Designing a minibinder against holo-[acyl-carrier-protein] synthase

The binder covers a surface built mostly from β-strands, where hydrophobic side chains lie beside serines and acidic residues. This surface belongs to the target, holo-[acyl-carrier-protein] synthase from Alphaproteobacteria.

Target sequence: MILGIGTDIVNIDRIGKIYNKFPHRFAHRILSTQEEVIYGQFQNNEQKIRYLAKRFAAKEAFVKALGIGMGDISFRDISILNDARGKPYIKFAKTIEFNMELSISDEHDYAVAFVVLWA

Starting binder, 90 residues: GKRSAERIARIYFSPALAVLFRLRKKIPLEEEEINKFLESLRKGLVELMKELGFSSEEVEKAKKVLEKMIKNFPNLKEEDYEKAEKKASS

Backbone model:
């Protein structure tokens, strides 16, 4: 039933330092095209940095849950989106035969993501 | 502010529980699957805290907190997790 599990913890200040150094390149490397549209609406650097940190953590967790079975995976092929109630979910560009469950949590210093793949 | 191994364990455990509660609504999870889930949490916390630069002492404190939260898992109610997750998610 459970096919894979992945988790990640990201230091938000560290993401901020990378963002300040490479604000456009870093975001482009992490975000899908659909996420870039959402990201482009943020005007506040703190909002941008936290968005990037959560997406980075979620995508790391997803890749860990997949393991080695899917080959090379670009973070740009993964979209972490929100439904009408604000709940995050994964949209993946490749055809998959499993279900995905995602949760993200964050506080002042860290973003944490947890992913389970199941059938 | 003061960095706390206890805080790391709490924010690490929260999303895992939210996922577990959602999964239990969708599929019957056998005890073996739940144990694999919990073992993955234990290993993951240690690995991630080491990557973040926490000391061995800090890792051990966080592990103790995680074990307490795992022991309390059967006592938690679905609505408690849903409320907390709803506020934390984005």

The binder's first helix runs from target Asp109 and Tyr110, past Ser103 and Phe114, to Glu101 and Trp118. Its second helix covers target Ile2, Ile5 and Ile9. Each candidate is made from the best design so far, called the template, and compared with it. Every structure and binding outcome here comes from computation rather than experiment.

1. Tyr12→Val, in the binder's first helix, gives a predicted loss. The tyrosine rests against target Thr7 and Ile9, whereas valine reaches neither and only grazes target Val112. A backbone hydrogen bond from binder Ser90 to target Arg55 also disappears. Valine is probably too short for this site, and the starting design remains the template.

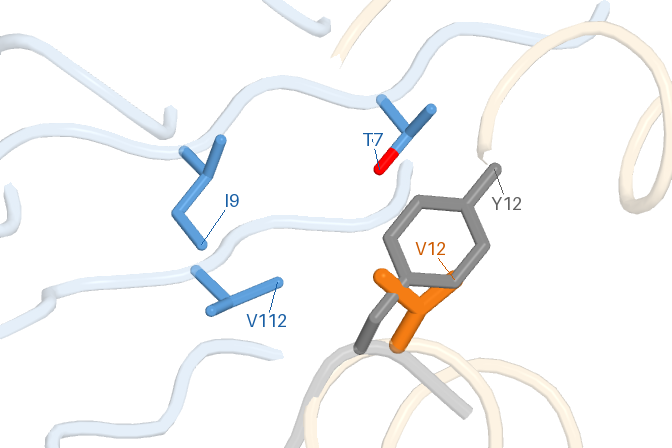
Binder Tyr12→Val, with the old side chain in gray, the new one in orange, and target Thr7, Ile9 and Val112 in blue. Throughout, dashed lines are the polar contacts of just the one model drawn; the description keeps to bonds found in a majority of the models.

2. Tyr12→Gly together with Ala88→Val brings a predicted loss. Glycine gives up the contacts with target Thr7 and Ile9, while position 88, in the fourth helix, stays at the fringe near target Ile104. Binder Leu29 and Glu33 also lose interactions with target Ile2. Removal of the ring is the likelier cause, given the previous candidate, but neither change is isolated. Both are dropped.

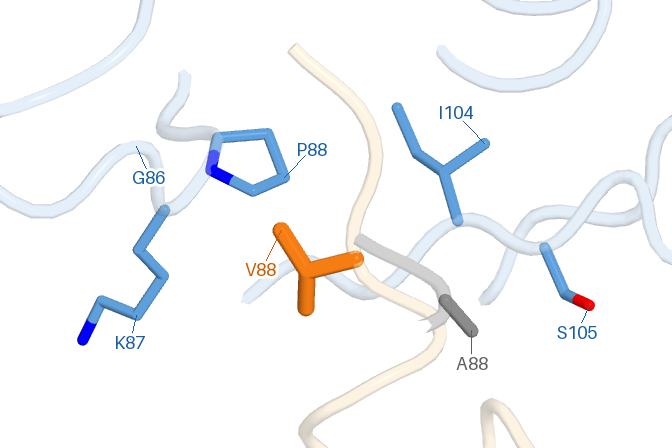
Binder Ala88→Val near target Gly86, Lys87, Pro88, Ile104 and Ser105.

3. Phe37→Leu, in the second helix, produces a large predicted gain. Phenylalanine lies against target Phe114 and Val116; leucine keeps the first and trades the second for target Ile2 and Ile5. Binder Glu33 also settles against target Ile2, and binder Ser89 gains a hydrogen bond to the backbone of target Asp106. The smaller hydrophobic side chain may let the helix sit more snugly on the strands. This candidate becomes the template.

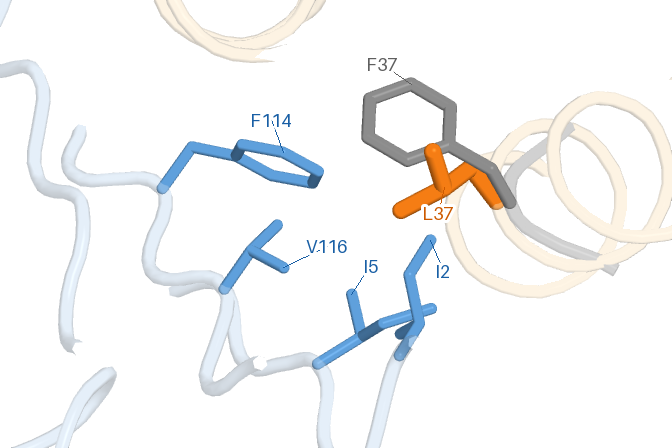
Binder Phe37→Leu among target Ile2, Ile5, Phe114 and Val116.

4. Ala88→Gln leaves predicted binding about level. Alanine only skims target Ser103 through Ser105, while glutamine reaches Ser103 and hydrogen-bonds to it. Binder Ser89, however, loses its bond to the backbone of target Asp106, so one interaction may simply offset the other. The template keeps alanine.

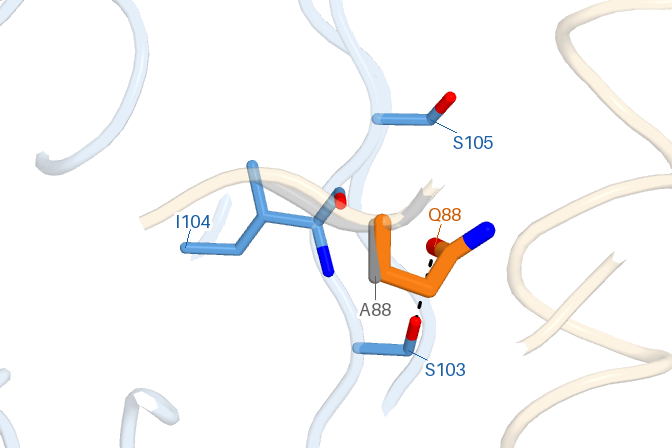
Binder Ala88→Gln beside target Ser103, Ile104 and Ser105.

5. With Lys26→Arg and Ser90→Glu, the result is a large predicted loss. At the end of the first helix, arginine preserves the salt bridge to target Glu101 and the contact with target Trp118, but sits near the positive charge of target Lys87. At the binder's C-terminus, the backbone hydrogen bonds to target Arg55 and Asn82 vanish, as does that between binder Ser89 and target Ile104. Charge repulsion, a loosened tail or both could be responsible. Neither change is kept.

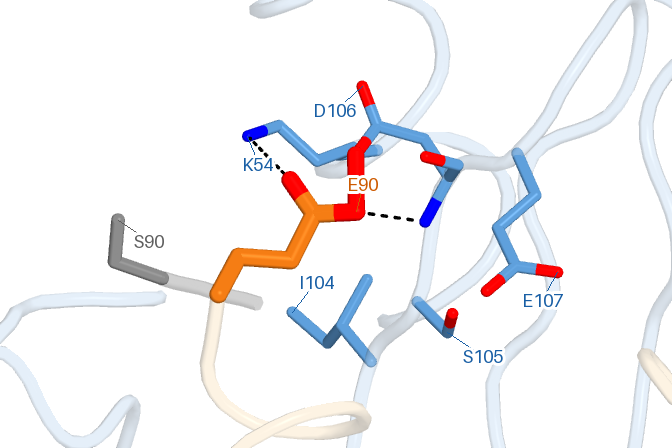
Binder Ser90→Glu near target Lys54 and Ile104 through Glu107, with the old binder laid onto the new pose.

6. Leu37→Ala and Phe54→Leu together cause a large predicted loss. Alanine no longer reaches target Ile2, Ile5 or Phe114, and loop residue 54 moves from target Tyr110 to His108. The binder shifts on the surface, and its Arg7 loses a salt bridge to target Asp109. Weakening two separate hydrophobic anchors plausibly allows the shift, although their shares cannot be separated. The template stands.

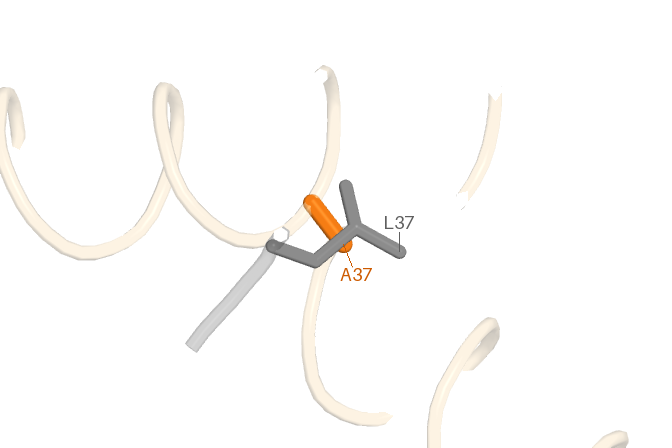
Binder Leu37→Ala, with the old binder laid onto the new pose and no target residue close enough to draw.

7. Leu52→Pro, late in the second helix, yields a predicted loss. Leucine covers target Ile9 and Tyr110, but proline makes no lasting contact, and binder Leu48 leaves target Thr7 and Asp8. Proline lacks a backbone amide hydrogen and may distort this turn of helix. New interactions, including a salt bridge from binder Glu47 to target Lys64, apparently do not compensate, and leucine stays.

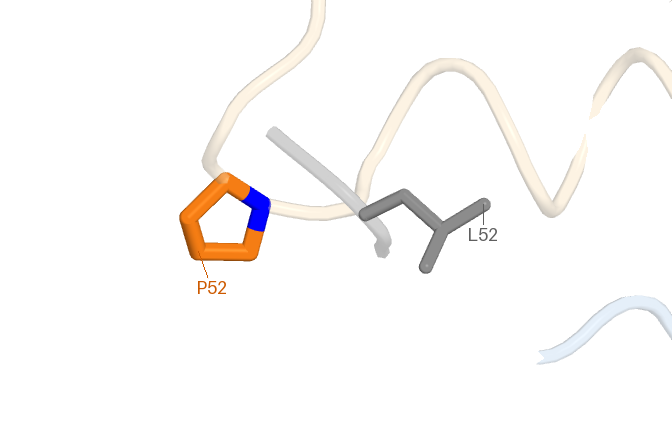
Binder Leu52→Pro, with the old binder overlaid on the new pose and no target residue within drawing range.

8. Glu33→Val, in the second helix, makes little predicted difference. Valine still touches target Ile2 but lacks glutamate's hydrogen bond to its backbone, which suggests that this bond is dispensable. Binder Leu29 and Phe54 also slip away from target Ile2 and Tyr110, respectively. The change is not adopted.

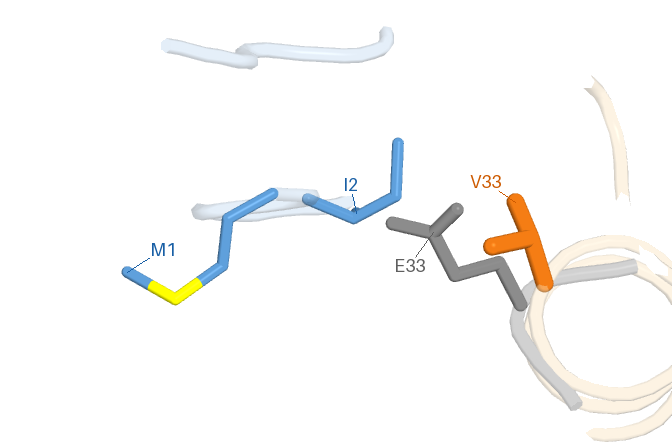
Binder Glu33→Val beside target Met1 and Ile2.

9. Pro15→Asn together with Lys87→Arg brings a predicted gain. In the first helix, proline lies against target Ser103, Ser105, Val112 and Phe114. Asparagine gives up Phe114 but hydrogen-bonds to both serine side chains and to the target backbone from Ser103 through Ser105. Binder residue 87, in the fourth helix, only brushes target Ser105 before and after, while binder Ser89 loses its bonds to target Asp106. An amide both donates and accepts hydrogen bonds, making asparagine the likelier source of the gain, though it is not tested alone. Both changes enter the template.

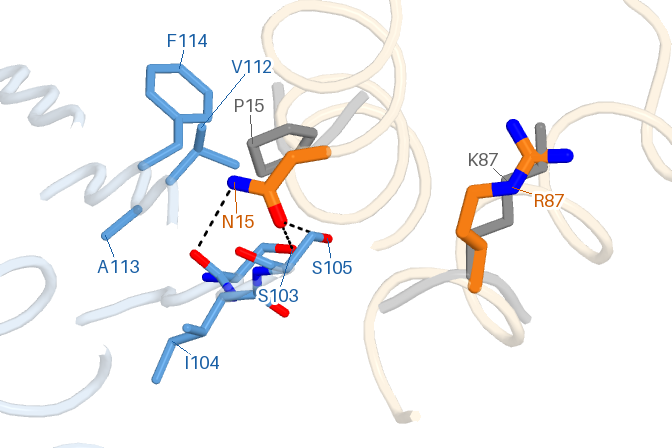
Binder Pro15→Asn and Lys87→Arg, with target Ser103 through Ser105 and Val112 through Phe114.

10. Pairing Leu23→Ile with Phe54→Tyr leads to a large predicted loss. In the first helix, isoleucine retains leucine's contacts with target Glu101, Val116 and Trp118. Tyrosine replaces nonpolar contact with target Tyr110 by a hydrogen bond. Nearby, binder Arg3 takes over the salt bridge to target Asp109 from binder Arg7, and binder Ile11 leaves target Ser105 and Asp106. The hydroxyl may disturb this corner, or β-branched isoleucine may suit the helix less well; the contacts do not settle which. Both are discarded.

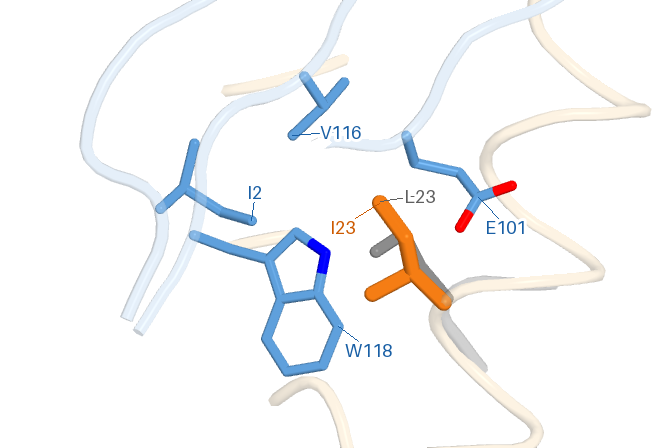
Binder Leu23→Ile among target Ile2, Glu101, Val116 and Trp118.

11. Leu48→Asn, in the second helix, is predicted to be roughly neutral. Leucine lies across target Thr7, Asp8 and Ile9. Asparagine stays against the latter two and hydrogen-bonds to target Thr7 and Lys64. This partly polar patch seems to accept either chemistry, and the template retains leucine.

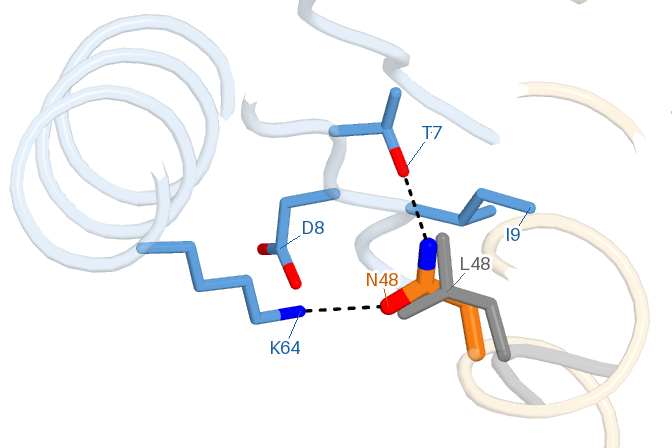
Binder Leu48→Asn with target Thr7, Asp8, Ile9 and Lys64.

12. Ser4→Met, early in the first helix, gives neither a predicted gain nor a loss. Serine has no stable partner, whereas methionine reaches target Asp109 and Tyr110. Extra contact at this edge appears to be worth little, perhaps because fixing a flexible side chain has its own cost. Serine stays.

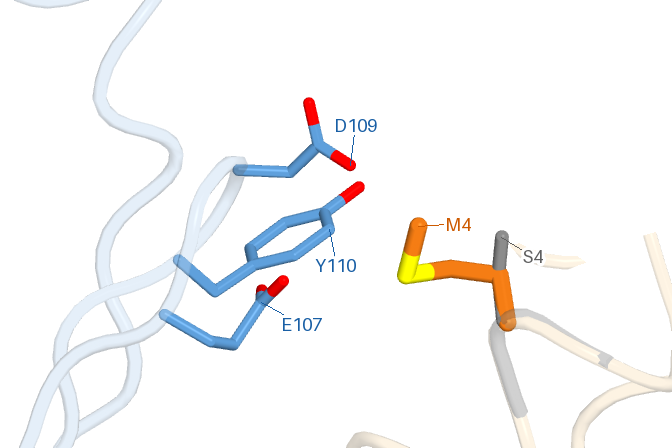
Binder Ser4→Met near target Glu107, Asp109 and Tyr110.

13. Ala88→Gln, now on the template carrying Asn15 and Arg87, leaves predicted binding much the same. Glutamine turns a glancing approach to target Ser103 into firmer contact, and binder Ser89 engages target Ile104 through Asp106. These additions near the binder's tail bring no evident benefit, and the change is set aside.

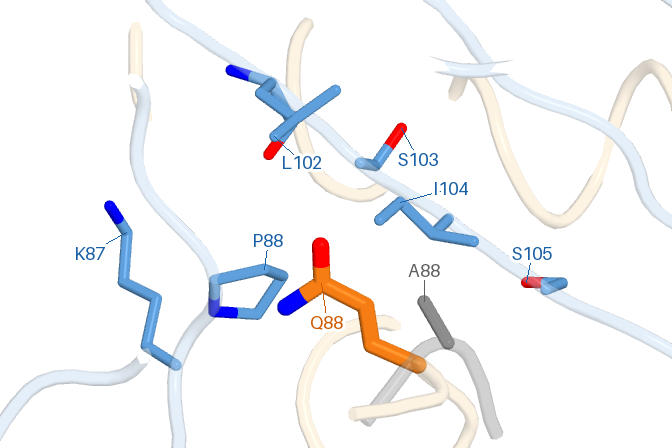
Binder Ala88→Gln with target Lys87, Pro88 and Leu102 through Ser105.

14. When Arg7→Lys accompanies Ala88→Gln, predicted binding holds steady. In the first helix, arginine forms salt bridges with target Glu107 and Asp109, which lysine does not maintain. Glutamine again meets target Ser103, and binder Ser89 bonds to target Asp106. Since Ala88→Gln alone is neutral, the bridges probably contribute little, as is common for exposed charge pairs. The template is unchanged.

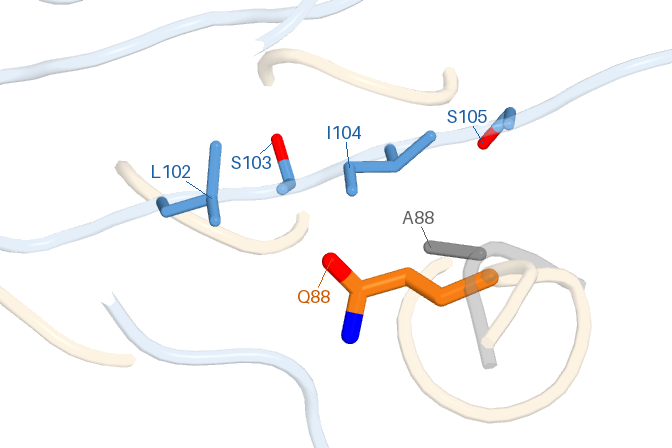
Binder Ala88→Gln beside target Leu102, Ser103, Ile104 and Ser105.

15. Arg87→Ile has no appreciable predicted effect. Either binder side chain makes only marginal contact with target Ser105. This tolerance supports the inference that binder Asn15 accounts for the gain in candidate 9. Arginine remains in the template.

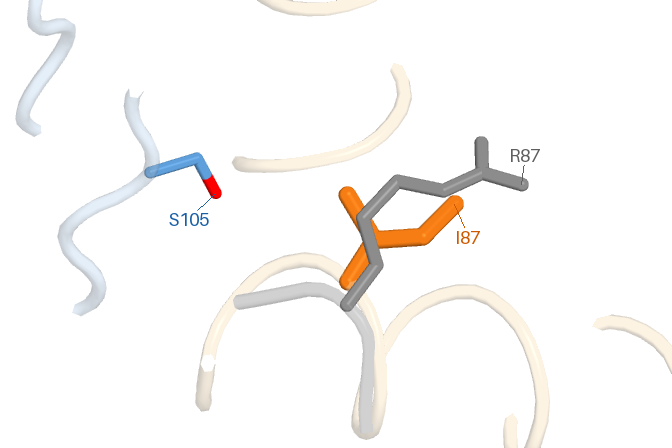
Binder Arg87→Ile near target Ser105.

16. Asn15→Asp results in a predicted loss. Aspartate keeps the hydrogen bonds to the side chains of target Ser103 and Ser105, but loses those to the backbone of target Ser103 and Ile104, while gaining one to that of target Phe114. Although similar in shape to asparagine, charged aspartate cannot donate to backbone carbonyls and is costlier to bury. Either property could explain the result, and asparagine is retained.

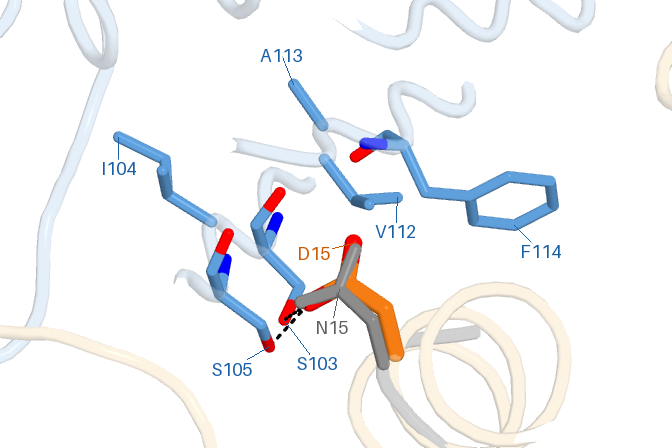
Binder Asn15→Asp with target Ser103 through Ser105 and Val112 through Phe114.

17. Arg22→Ser, in the first helix, comes out about even in predicted binding. Arginine forms a salt bridge with target Glu101 and a hydrogen bond to the backbone of target Leu102. Serine loses both but still touches Glu101 and hydrogen-bonds to it, which appears sufficient. The template keeps arginine.

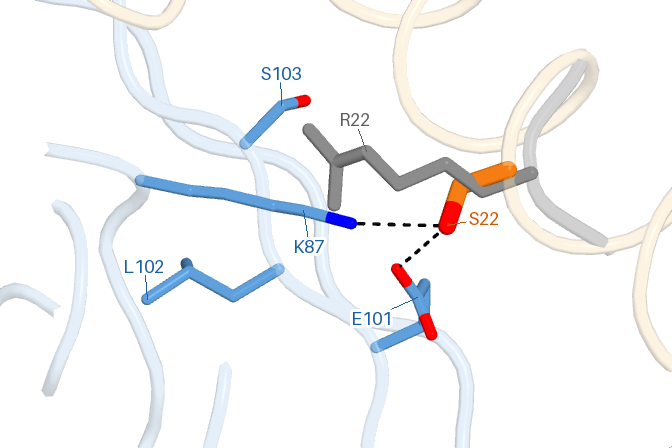
Binder Arg22→Ser near target Lys87, Glu101, Leu102 and Ser103.

The best design overall is candidate 9, which carries Phe37→Leu, Pro15→Asn and Lys87→Arg. It shows a large predicted gain over the start, and its interface is modelled with confidence.

Final sequence: GKRSAERIARIYFSNALAVLFRLRKKIPLEEEEINKLLESLRKGLVELMKELGFSSEEVEKAKKVLEKMIKNFPNLKEEDYEKAEKRASS

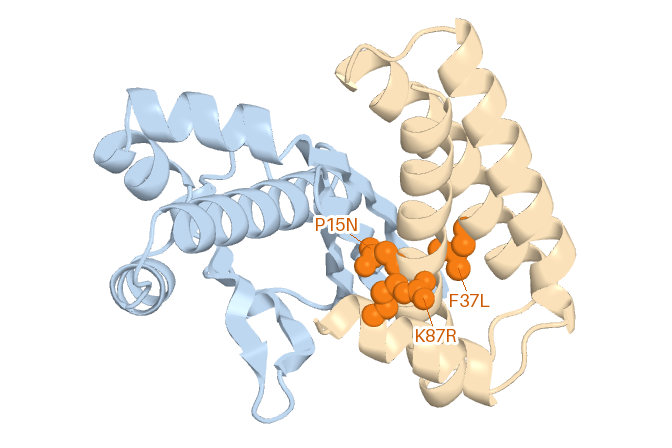
The final complex, with the target in pale blue, the binder in pale orange and the side chains that differ from the start as orange spheres.

The predictions favor a binder that fits the target's hydrophobic strands and offers hydrogen bonds to the neighboring serines and backbone. At binder position 37, facing target Ile5 and Val116, leucine is strongly preferred to phenylalanine. At position 15, a neutral amide appears to suit target Ser103 through Ser105. Position 12 favors a large side chain such as tyrosine, reaching target Thr7 and Ile9, and position 52 a helix-compatible one such as leucine, covering target Ile9 and Tyr110. Binder Val19, Leu23, Leu41 and Phe54 extend the modelled hydrophobic face, though their individual contributions are untested.

Binder positions 4, 7, 22, 33, 48, 87 and 88 each tolerate a substitution, and added contacts there bring no predicted gain. The changes to avoid are small residues at 12, aspartate at 15 and proline at 52. The predictions also strongly disfavor Leu37→Ala with Phe54→Leu, Leu23→Ile with Phe54→Tyr, and Lys26→Arg with Ser90→Glu, although these are judged only as pairs.